Substitutions in a nanobody against a DUF1491 family protein

The target is a DUF1491 family protein from Alphaproteobacteria: MVGRKDLSQRGSVTGKKTVGVPIFNLMSRLTTTMLVAGVMAEANQERVTMVLEHRGDNDRGAILVKLENSDGMMRVEARHHDPDKGAVWAAIHQDDWIESHVATGLVEKQMRYDADCWVVAIETSRGTNPFAQYDRDHI

Our starting binder is this nanobody, numbered sequentially along the chain: EVKLVESGGGLVQPGGSLRLSCAASGSISSLDFMGWYRQTPGKQRDLVADIDISGITEYGDSVKGRFTISRDNTKNTVYLQMNSLKPEDTAVYYCYGARLYTPEYWGQGTQVTVSS

The predicted pose of the binder on its target:
């Protein structure tokens, strides 16, 4: 069971002062804005078409990725925490590739419940998700 | 794992009413959306109605004003009240449920037939 938000970021950042708090005892974290910007910059340099369709919460917004293949079919993926594997990206639908109108409806449903999520559209010839590659590269 | 079981389908005359129920078992307290789709032979499943855990609803255009979805979170159950039924409402009705950002679960389907 993956919890979406159980965060008291202030407590985590300030509560680590054993302490004798070392100057470098900072929690390293990547805000959602920084993650999205980083992935988009890499995609631009590699000429991957990537469009930010909806900006979510700067710090902790979830990310929905709409992958479009050359046939115009879609996958919609979200980031999850797996206890054994860490961050994993998986489709939010059972079928492998779905039609565009189905993908649009799924995204709108997620946004209705969680307006703080980000939506990024990516054209991919191989079905690869640049966010998943970024996670693998940065552990 | 979540399992969804529908009930309440059947044969009814035009203008009549039916009430569908769908009970979820397993980790139901985490389902953010529950609802109903329907399918006629040779067509894709179409949204009938859904309701999120906060009670916000959505309806397909062809059923607005005639169908009402409701949810009892304490019983992990969603209901579809279908009034003023028309022959065009004849279909297999599937319950579905999903957690936010995860694949949906589907029931086995229940047949609704509206016929004289």
């Amino acid at each position: 069971m993956v919890g979406r938000k159980d965060l008291s970021q202030r407590g985590s950042v300030t509560g680590k002062k054993t302490v004798g708090v070392p100057i470098f005892n900072l929690m390293s974290r990547l805000t959602t804005t920084m993650l999205v910007a980083g992935v988009m910059a890499e995609a631009n340099q590699e000429r991957v078409t990537m469009v930010l369709e909806h900006r979510g919460d700067n710090d902790r917004g979830a990310i929905l990725v709409k992958l479009e293949n050359s046939d115009g079919m879609m996958r919609v993926e979200a980031r999850h925490h797996d206890p054994d594997k860490g961050a994993v990206w998986a489709a939010i639908h059972q079928d492998d590739w779905i039609e565009s109108h189905v993908a649009t409806g799924l995204v709108e449903k997620q946004m209705r419940y969680d307006a703080d999520c980000w939506v990024v559209a990516i054209e991919t010839s191989r079905g690869t998700n640049p966010f998943a590659q970024y996670d693998r590269d940065h552990i | 794992e979540v399992k969804l079981v529908e009930s309440g389908g059947g044969l009814v005359q035009p203008g009549g009413s039916l009430r569908l129920s769908c009970a979820a078992s397993g980790s139901i307290s985490s389902l953010d959306f529950m609802g109903w789709y329907r399918q006629t032979p040779g067509k894709q499943r179409d949204l009938v109605a859904d309701i999120d855990i906060s009670g916000i609803t959505e309806y397909g255009d062809s059923v607005k004003g005639r169908f009402t979805i409701s949810r009892d979170n304490t019983k992990n159950t969603v209901y579809l009240q279908m009034n003023s039924l028309k022959p065009e409402d004849t279909a297999v009705y599937y319950c579905y449920g999903a957690r936010l950002y995860t694949p949906e679960y589907w029931g086995q389907g229940t047949q609704v037939t509206v016929s004289s």

Every structure and binding effect described here comes from computation, and none from measurement.

Trial 1. We change the binder's F to Y at position 33 and Y to M at position 101. For this variant, binding to the target probably deteriorates sharply. In the starting design, F33 lies against target K109, Q110 and Y113, while Y101 nestles among target A62, L64, A78, Q110 and D114 and hydrogen-bonds to D114. The variant cannot be placed reliably on the target, and either substitution could be responsible.

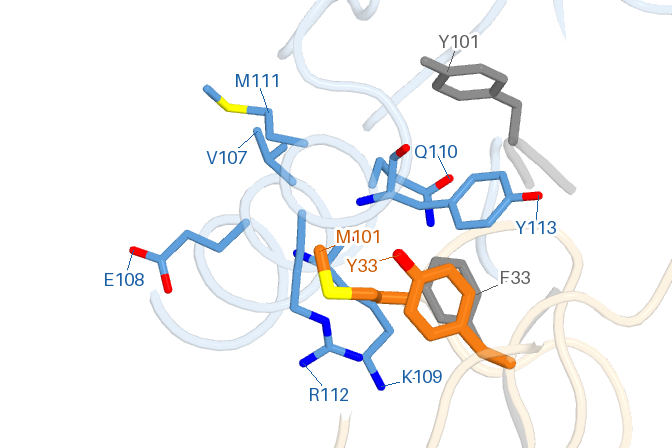
Y to M at position 101 and F to Y at position 33, overlaid on the earlier pose, with old side chains gray, new ones orange and target residues, including K109, Q110 and Y113, blue. Each close-up shows one of several predicted models, with close polar atoms joined by dashes; the text goes by what most predictions agree on, which may be fewer bonds.

Trial 2. Again from the start, we take I to S at position 56, R to K at position 99, L to F at position 100 and Y to P at position 105. With these introduced, predicted affinity falls steeply. Of the replaced residues, only L100 makes substantial contact, against target Q110 and Y113. Phenylalanine might crowd that spot, or proline might distort the binder's CDR3 loop, but no dependable complex emerges to tell us.

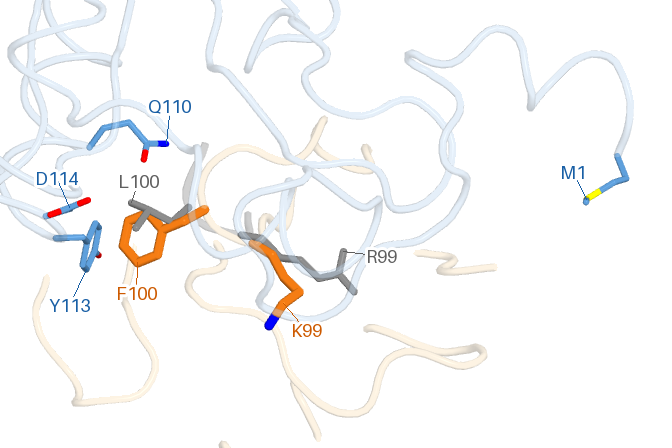
L to F at position 100 and R to K at position 99, with target Q110, Y113 and D114.

Trial 3. In the event of Y to M at position 101 alone, affinity will probably decrease greatly. Methionine lacks the ring that rests against target A62, L64 and A78, and has no hydroxyl to offer target D114. Its own placement is uncertain, but we can infer that the starting design leans heavily on this tyrosine.

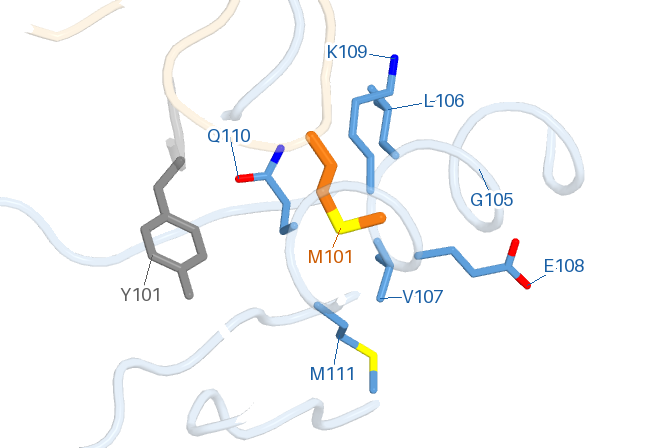
Y to M at position 101, overlaid on the earlier pose, with target L106, K109 and Q110.

Trial 4. For the variant with I to S at position 56 and T to Q at position 102, binding probably improves. Before and after, position 56 only grazes target R112, and position 102 only grazes target H80 and I92, so the contacts do not explain the gain. We carry both substitutions forward in the best design so far.

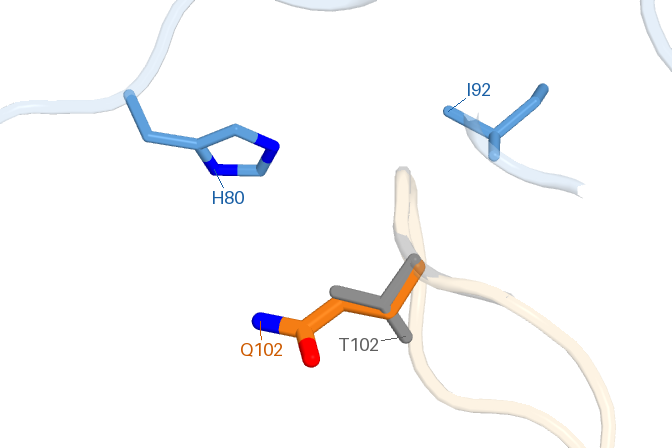
T to Q at position 102, with target H80 and I92.

Trial 5. Next come D to Q at position 50, S to E at position 56, Y to S at position 101 and Q to E at position 102. With these introduced, predicted affinity falls far below that of the best design so far. Binder D50 forms salt bridges with target K109 and R112, which neutral glutamine cannot do, and serine is too small to fill the space of binder Y101. Either loss could matter, although the variant yields no trustworthy structure to inspect.

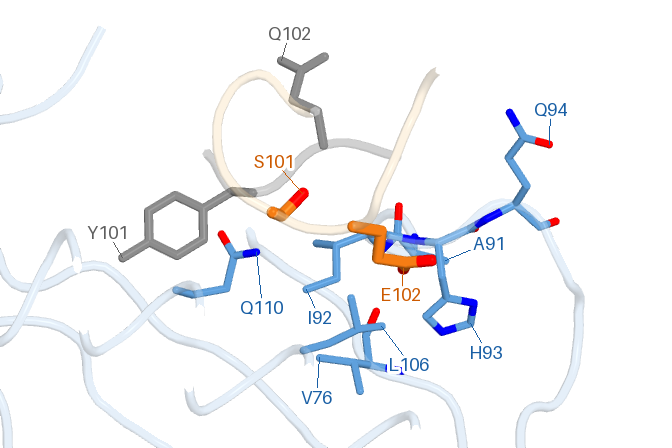
Y to S at position 101 and Q to E at position 102, overlaid on the earlier pose, with target I92, L106 and Q110.

Trial 6. Consider F to L at position 33, Y to H at position 96, L to F at position 100 and Y to H at position 101. In that event, affinity will probably decrease sharply. Binder Y96 hydrogen-bonds to target K109, and the other replaced residues all press against target Q110. Reshaping so much at once may spoil the fit along that target helix, but the new contacts cannot be established.

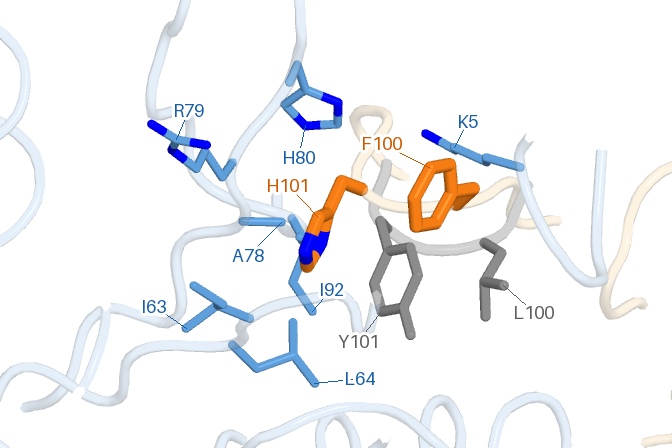
Y to H at position 101 and L to F at position 100, overlaid on the earlier pose, with target L64, A78 and H80.

Trial 7. For the variant with P to L at position 103, binding probably deteriorates severely. The proline sits against target I92 and H93, whereas the leucine variant finds no convincing position. Proline restricts the backbone, so in this particular design it may help hold CDR3 in shape.

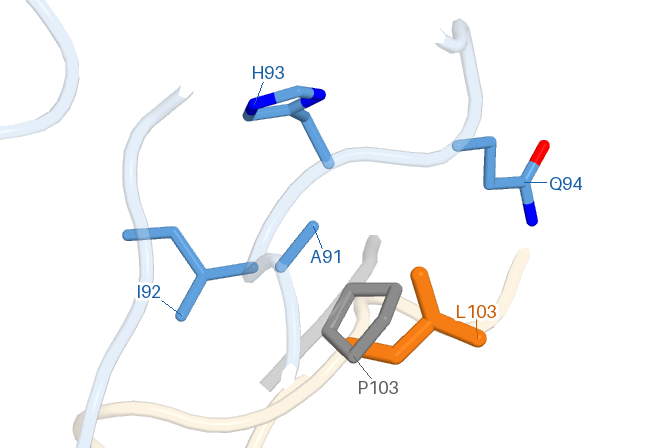
P to L at position 103, with target I92, H93 and Q94.

Trial 8. With F to E at position 33 introduced, the binder's predicted affinity falls a long way. The phenylalanine covers parts of target K109, Q110 and Y113. An acid might look attractive beside that lysine, yet no reliable complex results. The likely lesson is that this position needs a broad packing surface, which a charge cannot replace.

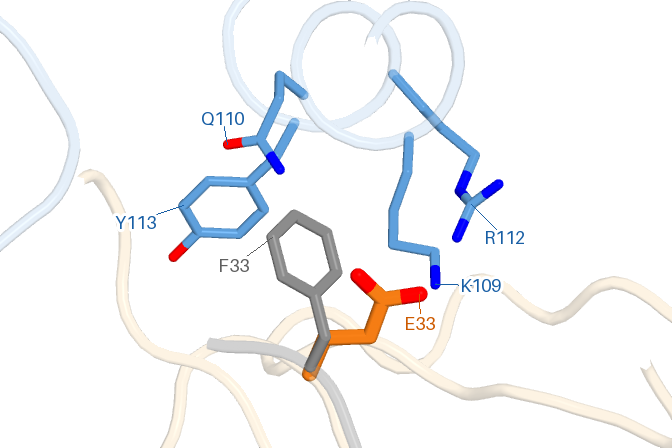
F to E at position 33, overlaid on the earlier pose, with target K109, Q110 and Y113.

Trial 9. Now take D to I at position 50, I to M at position 53, L to I at position 100 and E to Y at position 104. In that event, affinity will probably decrease greatly. Binder I53 and L100 both lean on target Y113, and binder E104 meets target Q94. Isoleucine at position 50 cannot keep the salt bridges to target K109 and R112. That is a plausible cause, but it is not isolated, and the variant's binding geometry is unresolved.

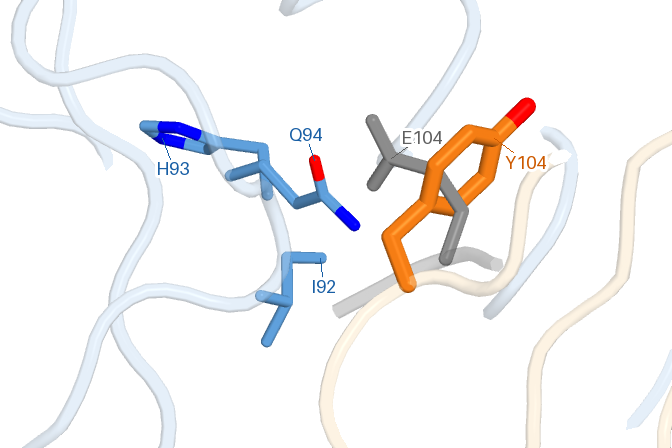
E to Y at position 104, overlaid on the earlier pose, with target I92, H93 and Q94.

Trial 10. For the variant with E to Y at position 58, binding probably improves greatly. The glutamate's salt bridge to target R112 gives way to tyrosine packing against the same arginine, whose flat, charged end generally pairs well with aromatic rings. Elsewhere, binder D50 gains hydrogen bonds to target Y113, while binder D32 stops packing against Y113 and binder F33 against target Q110. The benefit may come from both the ring and this resettling. Y58 joins the best design so far.

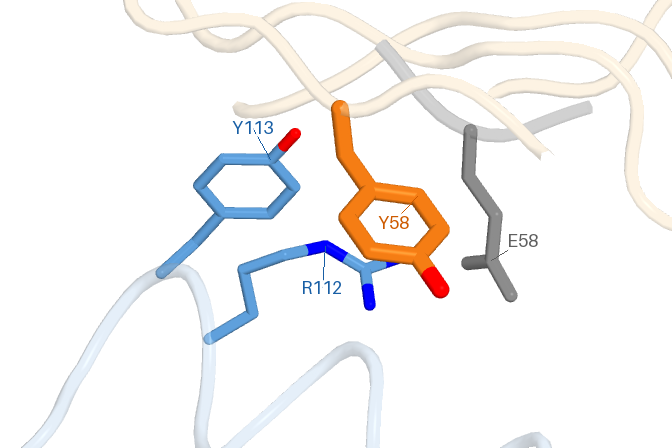
E to Y at position 58, with target R112 and Y113.

Trial 11. We combine F to Y at position 33, D to S at position 52, Y to M at position 101 and P to L at position 103. With these introduced, predicted affinity rises. Y33 keeps the packing against target K109 and Y113 and adds a hydrogen bond to target Q110. S52 stays against target Y113. M101 gives up target A78 and the hydrogen bond to D114, but retains the remaining packing and the backbone hydrogen bonds to target H80 and Q110. L103 covers target I92, H93 and Q94, as the proline does, and binder E104 gains a backbone-to-backbone hydrogen bond with I92. Notice that three of these substitutions appear in earlier predicted losses. Their effect seems to depend on the surrounding sequence, perhaps on Y58 or S52, and none can take sole credit. All four go forward in the best design so far.

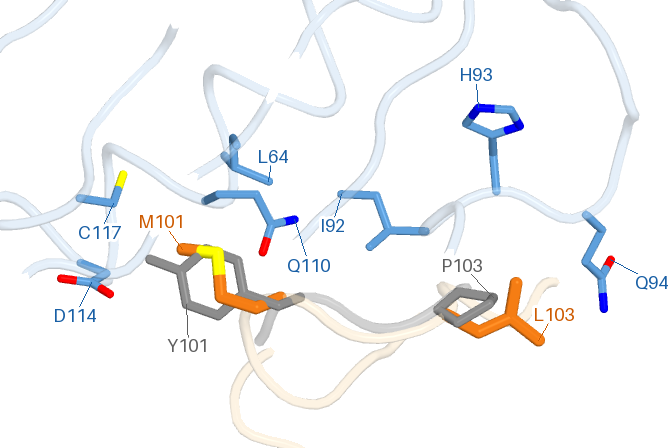
Y to M at position 101 and P to L at position 103, with target L64, I92, H93, Q110 and D114.

Trial 12. Suppose we change Y to Q at position 33, D to I at position 50, I to R at position 51 and Y to Q at position 96. Affinity will then probably decrease sharply. We remove rings that rest on target K109 and the acid that pairs with target R112, while adding a positive charge at a position that only brushes target Y113. This plausibly suits the basic helix poorly, though no credible complex is available to check.

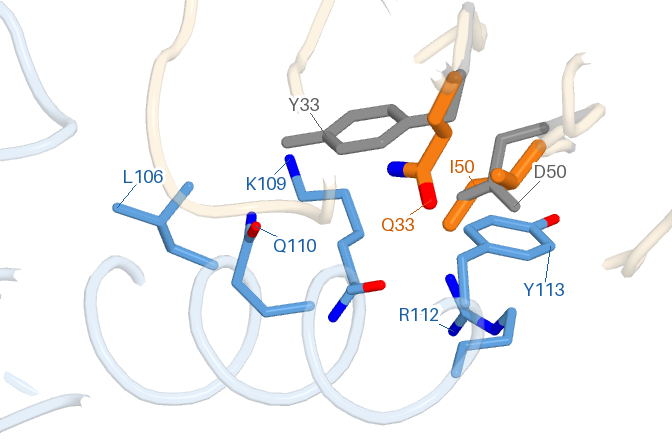
Y to Q at position 33 and D to I at position 50, overlaid on the earlier pose, with target K109, R112 and Y113.

Trial 13. For the variant with D to L at position 50 alone, binding probably deteriorates severely. The aspartate forms a salt bridge with target R112 and hydrogen-bonds to target Y113. Leucine is similarly branched but nonpolar, and the variant has no well-defined placement. Together with the glutamine and isoleucine variants, this suggests that the charge matters here.

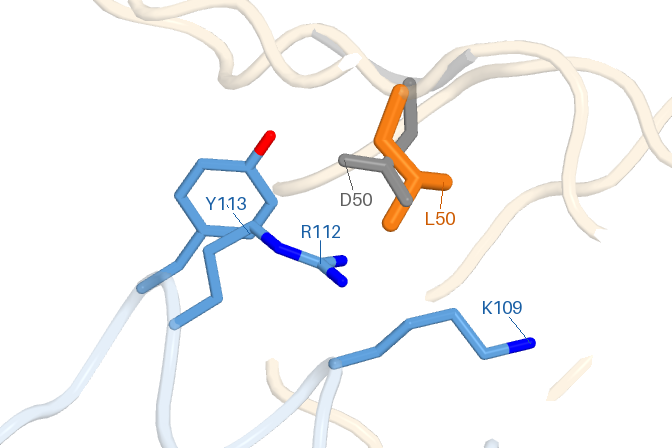
D to L at position 50, overlaid on the earlier pose, with target K109, R112 and Y113.

Trial 14. With S to L at position 56 introduced, predicted affinity falls steeply. Serine hardly reaches target Y113, whereas leucine lies against it and adds a backbone hydrogen bond. Binder Q102 also settles against target H80. These contacts do not account for the loss, and they remind us that added contact need not improve a prediction.

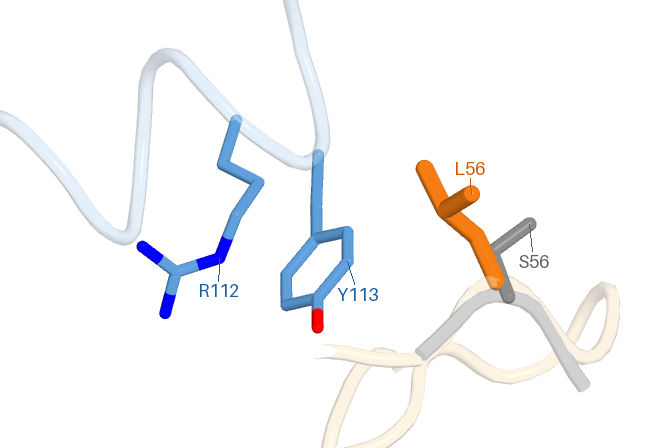
S to L at position 56, with target R112 and Y113.

Trial 15. In the event of L to F at position 103, affinity will probably decrease greatly. Phenylalanine still meets target H93 and Q94 but loses the leucine's contact with target I92. A large, flat ring may fit this target loop less well than an aliphatic side chain.

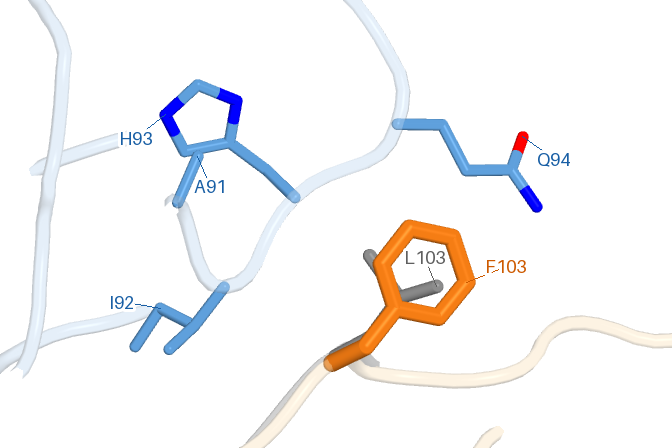
L to F at position 103, with target I92, H93 and Q94.

Trial 16. For the variant with S to G at position 56 and L to H at position 103, binding probably deteriorates sharply. Glycine, like serine, only skims target Y113, and histidine keeps the leucine's partners. Binder M101 picks up target A78, but the backbone hydrogen bond between binder E104 and target I92 disappears. An aromatic ring at position 103 may again be unsuitable, although glycine's flexibility could contribute.

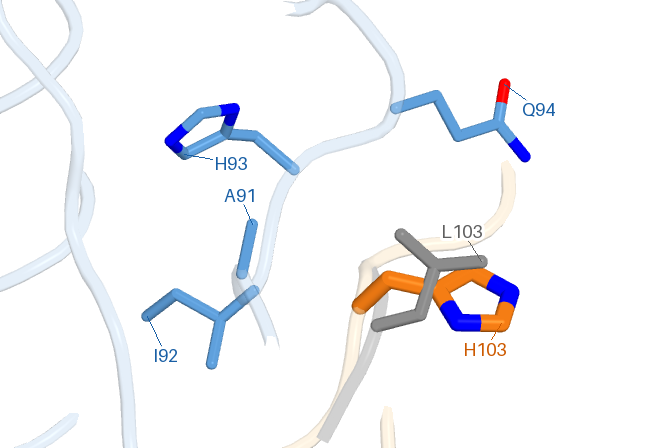
L to H at position 103, with target I92, H93 and Q94.

Trial 17. With Y to L at position 33 and S to F at position 56 introduced, predicted affinity falls a long way. L33 still touches target K109 and Y113 but loses the hydrogen bond to target Q110, while F56 now presses on Y113. Backbone hydrogen bonds also vanish between binder D50 and target Y113, and between binder E104 and target I92. The missing tyrosine, the bulk at position 56, or both may be responsible.

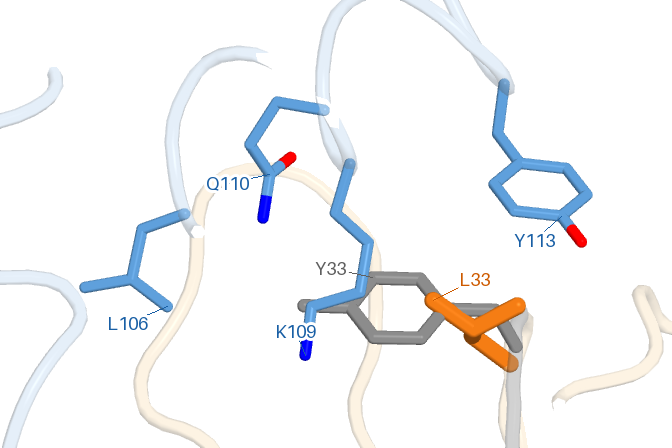
Y to L at position 33, with target K109, Q110 and Y113.

The best design overall is that of trial 11, which is predicted to bind far better than the start. It carries S56 and Q102 from trial 4, Y58 from trial 10, and its own Y33, S52, M101 and L103.

Here is its sequence: EVKLVESGGGLVQPGGSLRLSCAASGSISSLDYMGWYRQTPGKQRDLVADISISGSTYYGDSVKGRFTISRDNTKNTVYLQMNSLKPEDTAVYYCYGARLMQLEYWGQGTQVTVSS

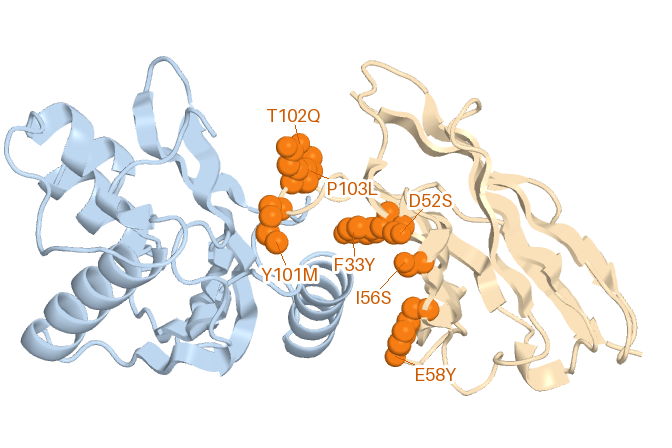
The whole final complex, with the target pale blue, the binder pale orange and side chains that differ from the start as orange spheres.

So what does this target want? The predictions favor a binder that covers the target helix bearing K109, Q110, R112 and Y113 with aromatic rings and well-placed acids. On the binder, that means tyrosine at position 58 against target R112, aspartate at position 50 for R112 and Y113, and a ring at position 33, where tyrosine can also hydrogen-bond to target Q110. Binder Y37, Y96 and E104 gather around target K109, and the binder's framework residues Q44 and R45 extend the interface to target H101 and V102.

In CDR3, the predictions favor leucine at position 100 beside target Y113 and D114, and a large, mostly nonpolar side chain at position 101 reaching target A62, L64 and C117. At position 103 they favor an aliphatic residue against target I92, H93 and Q94. Methionine at 101 and leucine at 103 fare well only in the combination of trial 11, so they should not be assumed to transfer singly. The predictions argue against removing the acid at binder position 50, putting an acid at 33, placing an aromatic ring at 103, or replacing the small serine at 56 with a bulky hydrophobic residue.